# Tuning a nanobody against an Anaerococcus ATP-cone protein

The target is an ATP-cone domain-containing protein from Anaerococcus: MTKLSTEIKKYLDENKLSLDDIRSDLATLDVDLVGEMLEDKENTYVIKRSGSVEKFSKDKIERSIKNAAGDEKAAMNTSDLAIIVDDVLDTLDSDPRKVYKTSEIKNYIKDSLLKEGYSKVYDSFISYIKED

The starting binder is a 123-residue nanobody: EVQLVESGGGLVQAGGSLRLFCAASGFTVGNYLMSWLRQAPGKRREWVALIGRFGRIKYADSVKDRFTISRDNAKNTVSLQMNSLKPEDTAIYFCARGSGGGSPYDEEYYDYWGQGTQVTVSS

Predicted starting complex, target first:
């Protein structure tokens, strides 16, 4: 597909800009564009690796943590889960955006597991996000 | 225009209760982190409670288990139920909207503030 790249090149030429001038914008173009398309919606959204857009789901975060804890379930009770979910929601509110990538959410879960000391679940979760 | 208007303050005896309300206009409260802060005479403004976009709630240690923050998206309001009030809770209470960036425990985090409502707790 060269239509978008052709239009971007035209924009650069018309404004006497180099590719380096817009490199950071290009790195976040998918998130920025989806955010603009959803501006009037009340919800927060997540872009999956496939490119599909879904509403944010706290329940999916909870299930992902529980699944990663599977064989290590001695490390995850309801209180443990709540601590991790709370940390992730803190992070989202500290960097409020309309749209997040799934990879960002997974990194926030990973960082919380490490910070709170759930090392067995952390190890399982690391394997989980590498395959995703 | 973004506006925040606090109400429900007043004079109350120690051990009593008050409920504060924050009416918002010009934005939807559910899309922002919302906080209550307070300022006692001669002291700096301090953070009291917050409710995040996803319903996450936090309290300052000094008010934990006595105060309850809540949000009503249909009425576009944030409330603070204050129980077991102490003389040291005497302050002007402010409702504030989070802007993101930095720590919600710092004043610089907030881009819009109400005028404040006075709470006085007599001993």
């Amino acid at each position: 597909m060269t239509k978008l790249s052709t239009e971007i090149k035209k924009y650069l030429d018309e404004n006497k800009l180099s590719l380096d001038d817009i490199r950071s914008d290009l790195a976040t173009l998918d998130v920025d564009l989806v955010g603009e398309m959803l501006e009037d919606k009340e919800n927060t959204y997540v872009i999956k690796r496939s490119g599909s857009v879904e509403k944010f789901s706290k329940d999916k975060i909870e299930r992902s943590i529980k699944n990663a804890a599977g064989d290590e379930k001695a490390a995850m009770n309801t209180s443990d889960l709540a601590i991790i979910v709370d940390d992730v929601l803190d992070t989202l509110d500290s960097d409020p955006r309309k749209v997040y990538k799934t990879s960002e959410i997974k990194n926030y879960i990973k960082d919380s597991l490490l910070k709170e000391g759930y090392s067995k679940v952390y190890d399982s979760f690391i394997s989980y996000i590498k395959e995703d | 225009e973004v506006q925040l208007v606090e109400s429900g303050g007043g004079l109350v005896q120690a051990g009593g209760s008050l409920r504060l309300f924050c009416a918002a206009s010009g934005f939807t409260v559910g899309n922002y982190l919302m906080s209550w802060l307070r300022q006692a005479p001669g002291k700096r403004r301090e953070w009291v409670a917050l409710i995040g976009r996803f319903g996450r709630i936090k309290y300052a240690d000094s008010v934990k288990d006595r105060f309850t923050i809540s949000r009503d998206n249909a009425k576009n309001t944030v409330s603070l139920q204050m129980n077991s009030l102490k003389p040291e809770d005497t302050a002007i209470y402010f409702c504030a909207r989070g802007s993101g960036g930095g720590s919600p425990y710092d004043e610089e985090y907030y881009d819009y503030w109400g005028q404040g409502t006075q709470v006085t707790v007599s001993s």

The site centers on a target helix where acidic Asp86, Asp90 and Asp93 sit among Leu89, Leu92 and Ser94. The target's Thr44, Phe56, Pro96, Arg97 and Tyr100 lie nearby. Most starting contacts come from CDR2, the second of the nanobody's three binding loops. Numbering is sequential along each chain and follows no antibody scheme.

Each candidate mutates the parent, the best binder so far. All structures and outcomes here are computed predictions, not measurements.

## Asn31Arg/Pro104Gln

Would swapping in Asn31Arg/Pro104Gln be an upgrade for binding? Yes, a predicted upgrade, and this candidate becomes the parent.

In CDR1, Asn31 only grazes target Glu42, while arginine forms a salt bridge with target Glu39 and hydrogen-bonds to its backbone, despite the target's positive Lys98 nearby. In CDR3, Pro104 has no lasting contact, while glutamine hydrogen-bonds to target Asp90 and Ser94. Either mutation could be responsible.

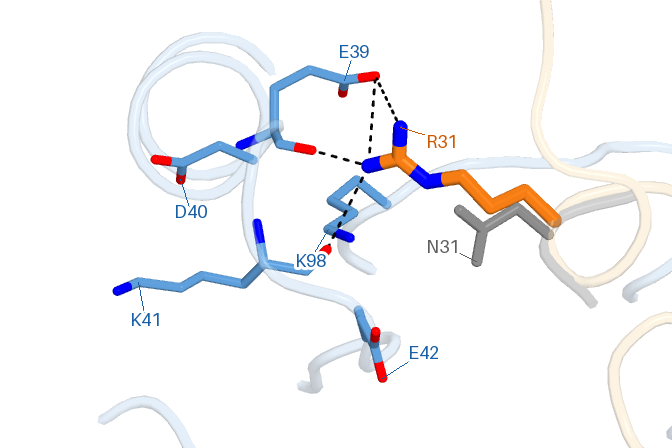
Asn31Arg near target Glu39, Glu42 and Lys98, with the old side chain gray, the new one orange and target residues blue. Only one of the repeated predictions is pictured each time, with dashes for its possible hydrogen bonds; the text counts only contacts that most of the models share.

## Arg56Lys

Arg56Lys: keep, cut, or indifferent? Cut; predicted binding worsens.

This CDR2 arginine lies against target Asp86, Leu89 and Asp90 and pairs with Asp93. Lysine offers only a salt bridge to target Asp90, and binder Arg53 and Gln104 lose some polar contacts. Preserving the charge is apparently not enough.

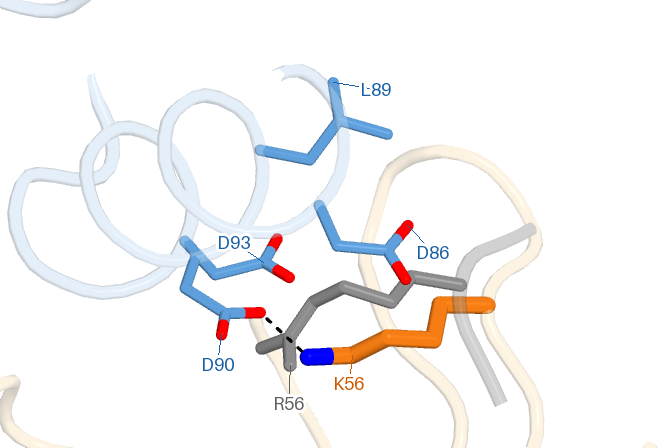
Arg56Lys beside target Asp86, Leu89, Asp90 and Asp93.

## Arg53Ser

Is binding stronger or weaker with Arg53Ser? Far weaker, by prediction.

Arg53 in CDR2 hydrogen-bonds to the target's Tyr100 and the backbone of Leu92 and Arg97, forms a salt bridge with Asp93, and rests on Pro96. With serine, the binder cannot be placed reliably, probably because so short a side chain cannot span those partners.

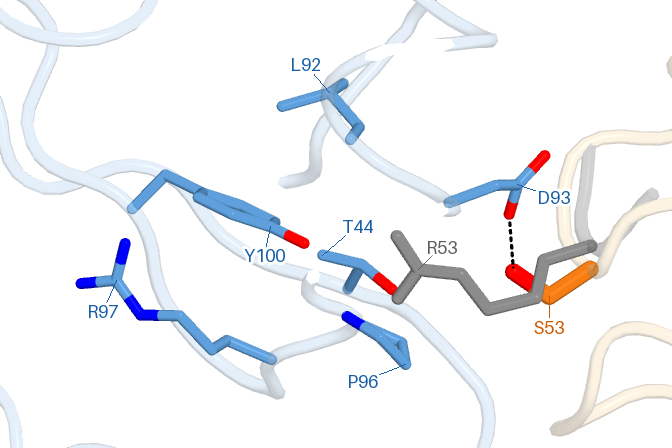
Arg53Ser among target Leu92, Asp93, Pro96, Arg97 and Tyr100.

## Arg31Asn

What's the likely effect of Arg31Asn? No real change is predicted, so the parent keeps arginine.

The reversion trades both bonds to target Glu39 for a light touch on Glu42, at no evident cost. That points to Pro104Gln as the source of the earlier gain.

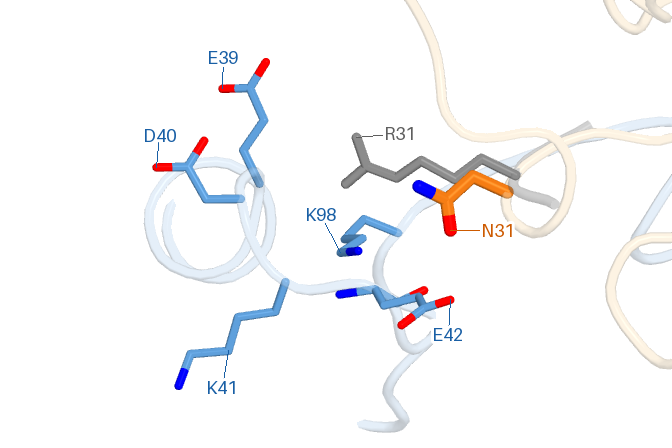
Arg31Asn near target Glu39, Glu42 and Lys98.

## Tyr109Phe

Does Tyr109Phe make the binder less sticky? No, it is predicted to be stickier, and the mutation carries forward.

Removing the hydroxyl costs this CDR3 residue its hydrogen bond to the backbone of target Asp93, and the ring now settles against Ser94. A hydroxyl must shed water to bond at an interface, so this one may have been worth less than the new packing.

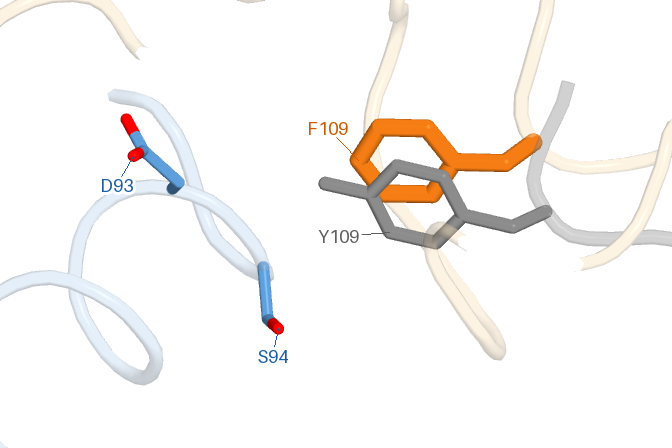
Tyr109Phe beside target Asp93 and Ser94.

## Arg56Leu

Does Arg56Leu enhance binding? Yes, modelled binding improves, giving a new parent.

Leucine gives up salt bridges to target Asp90 and Asp93 but keeps the packing against Asp86, Leu89 and Asp90. Binder Tyr105 now lies against target Asp90 and hydrogen-bonds to it, although binder Lys58, Gly101 and Gln104 lose polar contacts. Since lysine lost the packing and fared worse, fit against the helix seems to matter more here than charge.

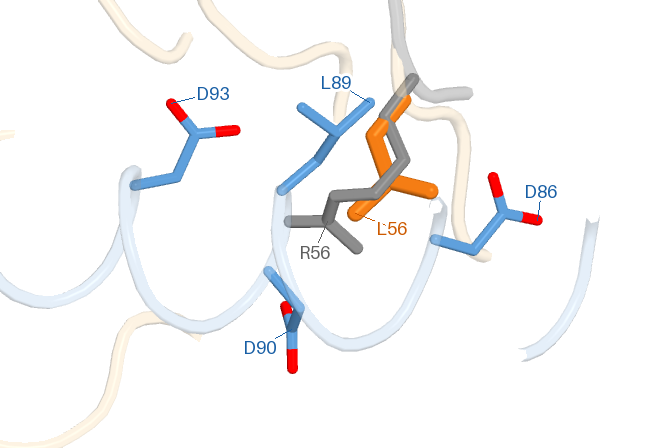
Arg56Leu beside target Asp86, Leu89, Asp90 and Asp93.

## Gln104Pro

Suppose Gln104Pro goes in: is that an upgrade? No, a predicted downgrade.

Glutamine hydrogen-bonds to the side chain and backbone of target Asp90 and leans on Ser94. Proline cannot donate hydrogen bonds and only skims those residues, while binder Tyr105 also lets go of Asp90. Contacts regained by binder Lys58 and Gly101 do not appear to compensate.

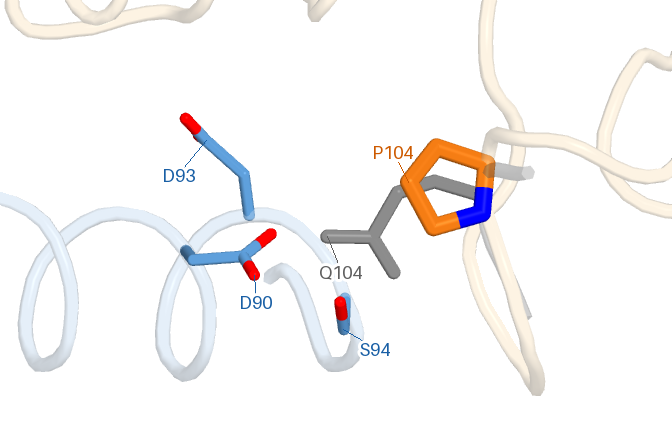
Gln104Pro near target Asp90, Asp93 and Ser94.

## Leu56Arg/Gln104Lys

What's the call on Leu56Arg/Gln104Lys: keep, cut, or indifferent? Cut; computed binding is far worse.

Arginine pairs with target Asp86, and lysine with target Asp90. Yet position 56 no longer packs against target Leu89 and Asp90, and the hydrogen bonds from binder Gln104 and Tyr105 to Asp90 disappear. The new salt bridges seem a poor trade, though the damage cannot be divided between the mutations.

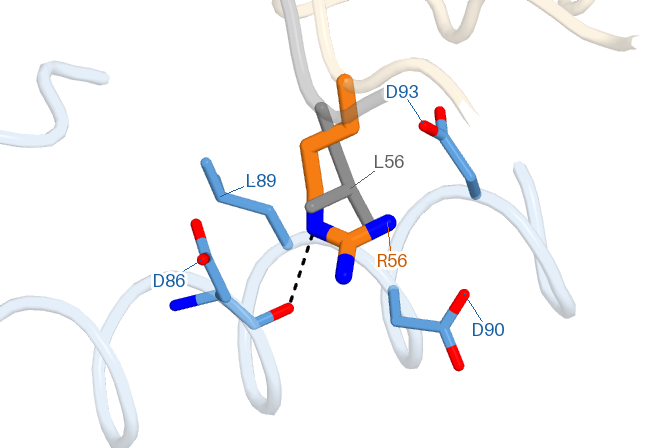
Leu56Arg beside target Asp86, Leu89, Asp90 and Asp93.

## Gly100Arg

Stronger or weaker with Gly100Arg? Neither; predicted binding is about equal, and the parent stands.

This CDR3 glycine brushes target Ser94 and Pro96. Arginine rests against the proline but finds no salt bridge, and the added contact seems to count for little.

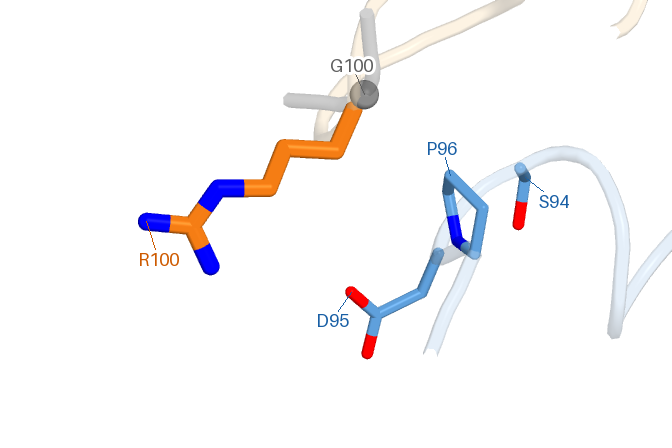
Gly100Arg near target Ser94, Asp95 and Pro96.

## Arg53Tyr

What should we expect from Arg53Tyr? A large loss in predicted binding.

Tyrosine still meets target Pro96, keeps the hydrogen bond from its own backbone to Asp93, and adds one to Thr44. It loses the salt bridge and the bonds to target Leu92, Arg97 and Tyr100. Together with serine's result, this suggests the site needs arginine's charged, branched tip.

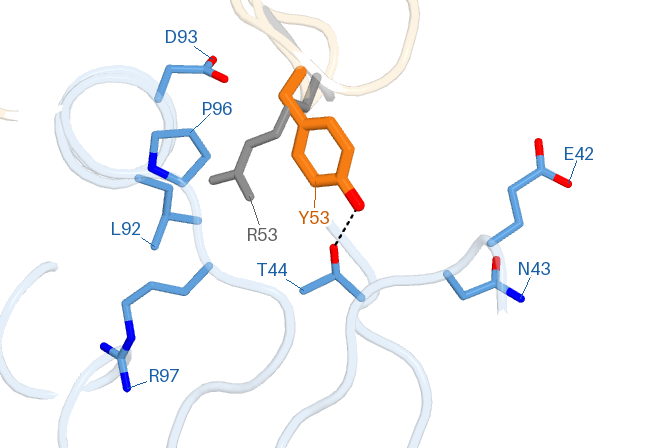
Arg53Tyr among target Thr44, Leu92, Asp93, Pro96 and Arg97.

## Gly52Arg

Is the binder less sticky with Gly52Arg? Yes, it is predicted to be much less sticky.

Gly52 in CDR2 sits just within reach of target Asp93. Arginine might look like a natural partner, but no dependable binding arrangement emerges. There may be no room for a long side chain.

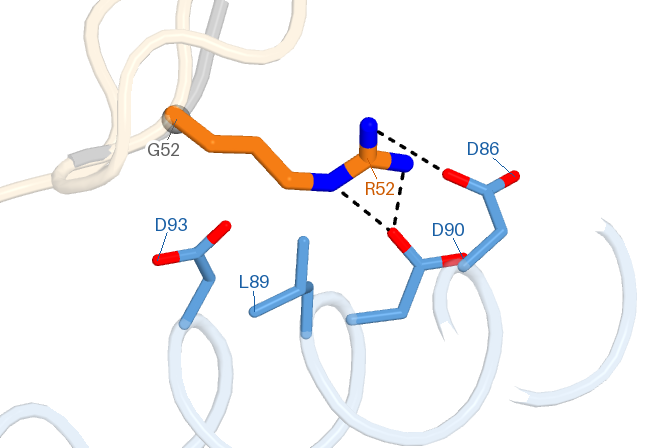
Gly52Arg near target Asp86, Leu89, Asp90 and Asp93.

## Gly52Lys/Phe54Val

Does Gly52Lys/Phe54Val enhance binding? No, it sharply reduces predicted binding.

Phe54 in CDR2 normally nestles against target Thr44, Phe56, Leu89 and Leu92. Valine may cover too little of that patch, lysine may crowd position 52, or both. The binder's placement is too uncertain to say.

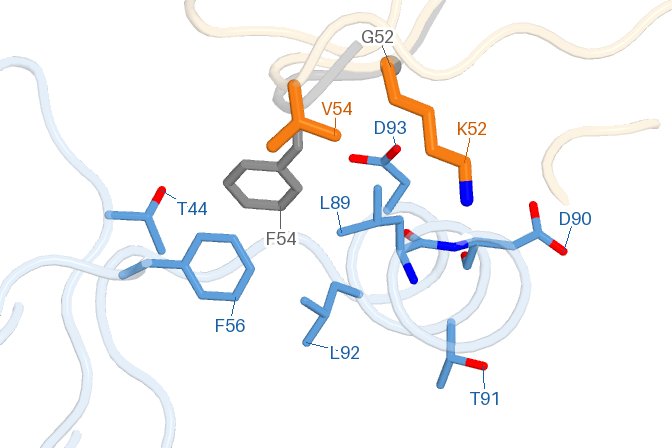
Gly52Lys/Phe54Val laid onto the parent's pose, near target Thr44, Phe56, Leu89, Leu92 and Asp93.

## Leu33Phe/Arg53Tyr

Would Leu33Phe/Arg53Tyr be an upgrade? No, a steep predicted downgrade.

In the parent, both Arg53 and CDR1's Leu33 contact target Asp93, whereas this candidate yields no trustworthy complex. Arg53Tyr is already very damaging alone, so the effect of Leu33Phe stays unknown.

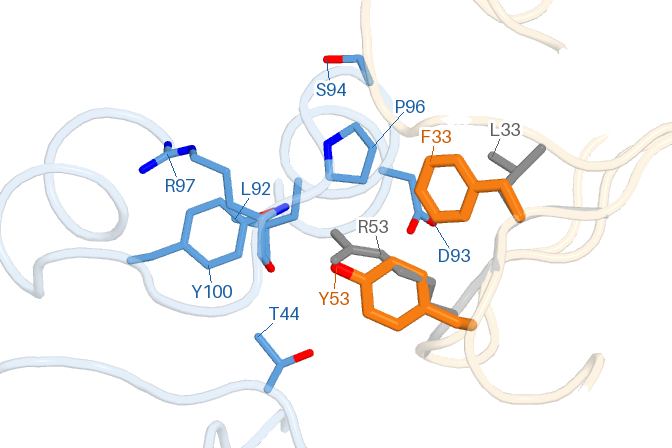
Leu33Phe/Arg53Tyr laid onto the parent's pose, near target Leu92, Asp93, Pro96 and Tyr100.

## Gly102Ala

Keep, cut, or indifferent for Gly102Ala? Indifferent; modelled binding is flat, and glycine stays.

Either residue at this CDR3 position scarcely reaches target Ser94, so the extra methyl group seems to have nothing to do.

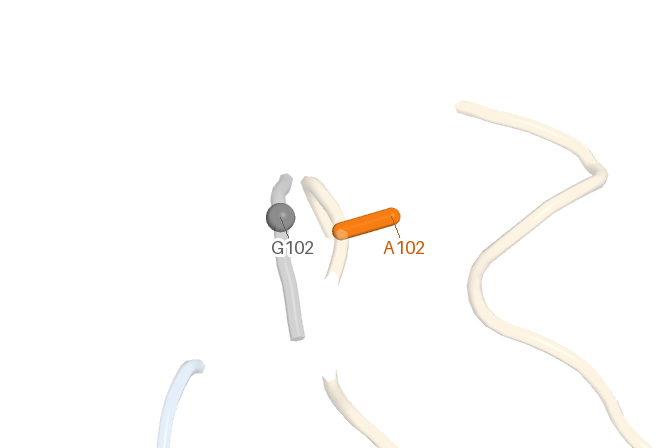
Gly102Ala, with no target residue close enough to be drawn.

## Arg31Val

Which word fits binding with Arg31Val, stronger or weaker? Neither; it is predicted to be about equal, and the parent is unchanged.

In this parent, Arg31 lies against target Glu42, close to the like-charged Lys98. Valine keeps that packing and removes the charge, with no clear benefit.

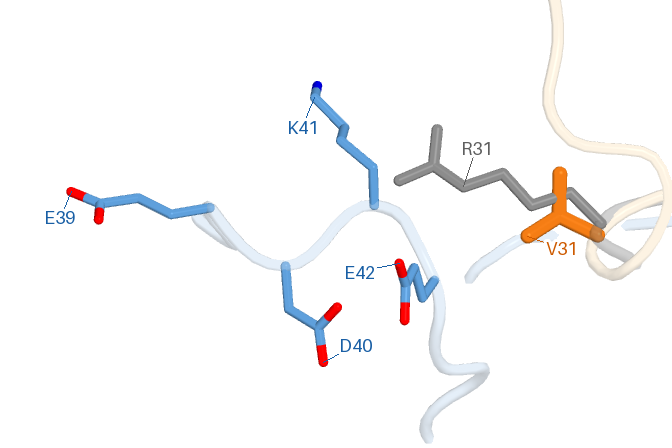
Arg31Val near target Glu39, Asp40, Lys41 and Glu42.

## Phe54His

What is Phe54His likely to do? The prediction is a loss in binding.

Histidine still contacts target Thr44, Phe56 and Leu89 and adds a hydrogen bond to Thr44, but it loses Leu92. A smaller, more polar ring probably suits this largely hydrophobic patch less well.

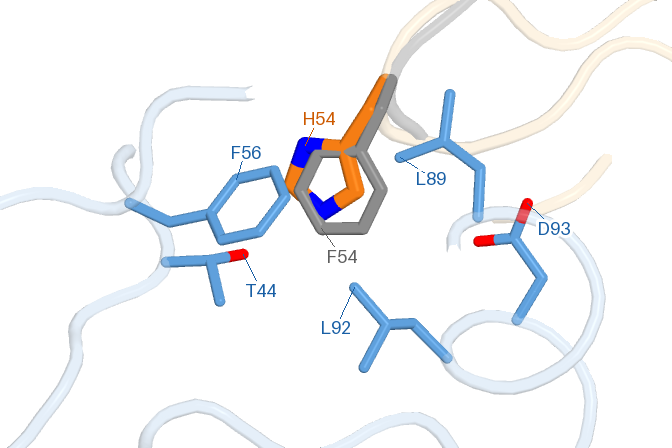
Phe54His among target Thr44, Phe56, Leu89 and Leu92.

## Phe109Asn

Does Phe109Asn leave the binder less sticky? Yes, less sticky as modelled.

The ring's contact with target Ser94 vanishes, and asparagine finds no stable partner. Binder Gln104 also stops packing against that serine, and binder Tyr105 releases target Asp90, although binder Lys58 and Gly101 regain contacts. The ring may help position CDR3.

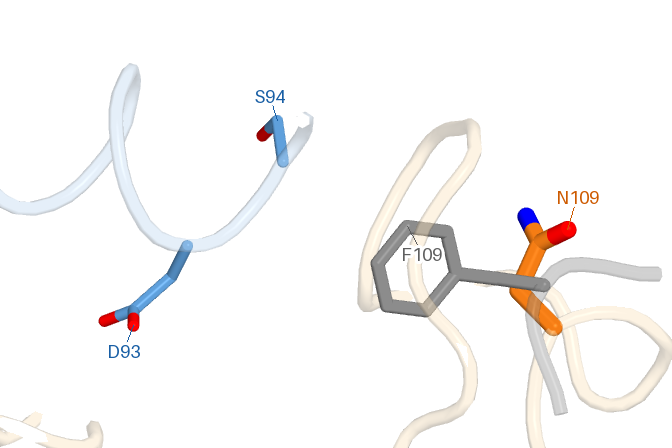
Phe109Asn beside target Asp93 and Ser94.

## Arg31His

Does Arg31His enhance binding? No, predicted binding is essentially unaltered, so arginine stays.

Like valine, histidine rests on target Glu42 and avoids the like-charge pairing with Lys98. Position 31 appears to care little about its side chain.

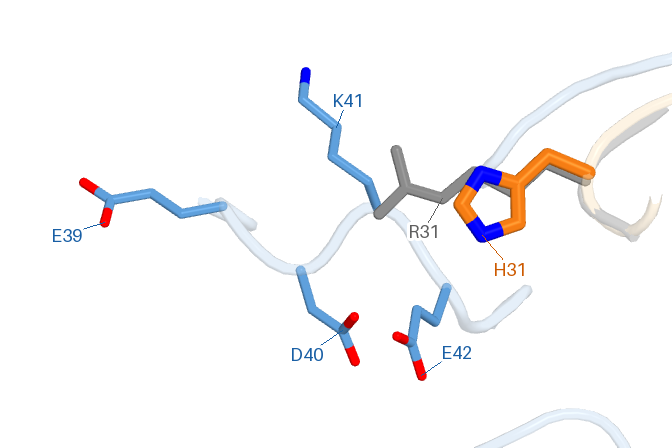
Arg31His near target Glu39, Asp40, Lys41 and Glu42.

## The final design

The best design carries Asn31Arg/Arg56Leu/Pro104Gln/Tyr109Phe. It is predicted to bind far better than the start, and its interface is modelled with confidence.

Its sequence is: EVQLVESGGGLVQAGGSLRLFCAASGFTVGRYLMSWLRQAPGKRREWVALIGRFGLIKYADSVKDRFTISRDNAKNTVSLQMNSLKPEDTAIYFCARGSGGGSQYDEEFYDYWGQGTQVTVSS

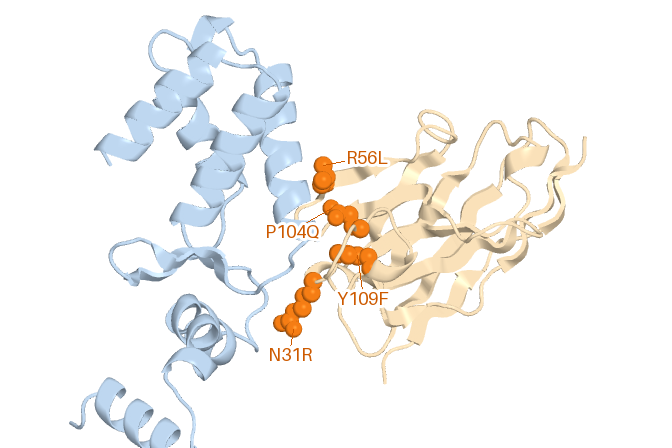
The final complex, with the target pale blue, the binder pale orange and side chains that differ from the start as orange spheres.

## What this target wants

In CDR2, the predictions favor arginine at 53 to engage the target's Asp93, Tyr100 and nearby backbone. They prefer phenylalanine at 54 to cover the hydrophobic patch, and leucine at 56 to lie along the helix.

In CDR3, they favor glutamine at 104, which hydrogen-bonds to target Asp90 alongside binder Tyr105, and phenylalanine at 109 against target Ser94. Binder positions 31, 100 and 102 tolerate the substitutions tried.

The predictions argue against replacing binder Arg53, shrinking the rings at 54 or 109, or putting a long, charged side chain at 52. Although the site is acidic, they give little reason to add positive charge for its own sake, especially at the expense of close packing or well-placed hydrogen bonds.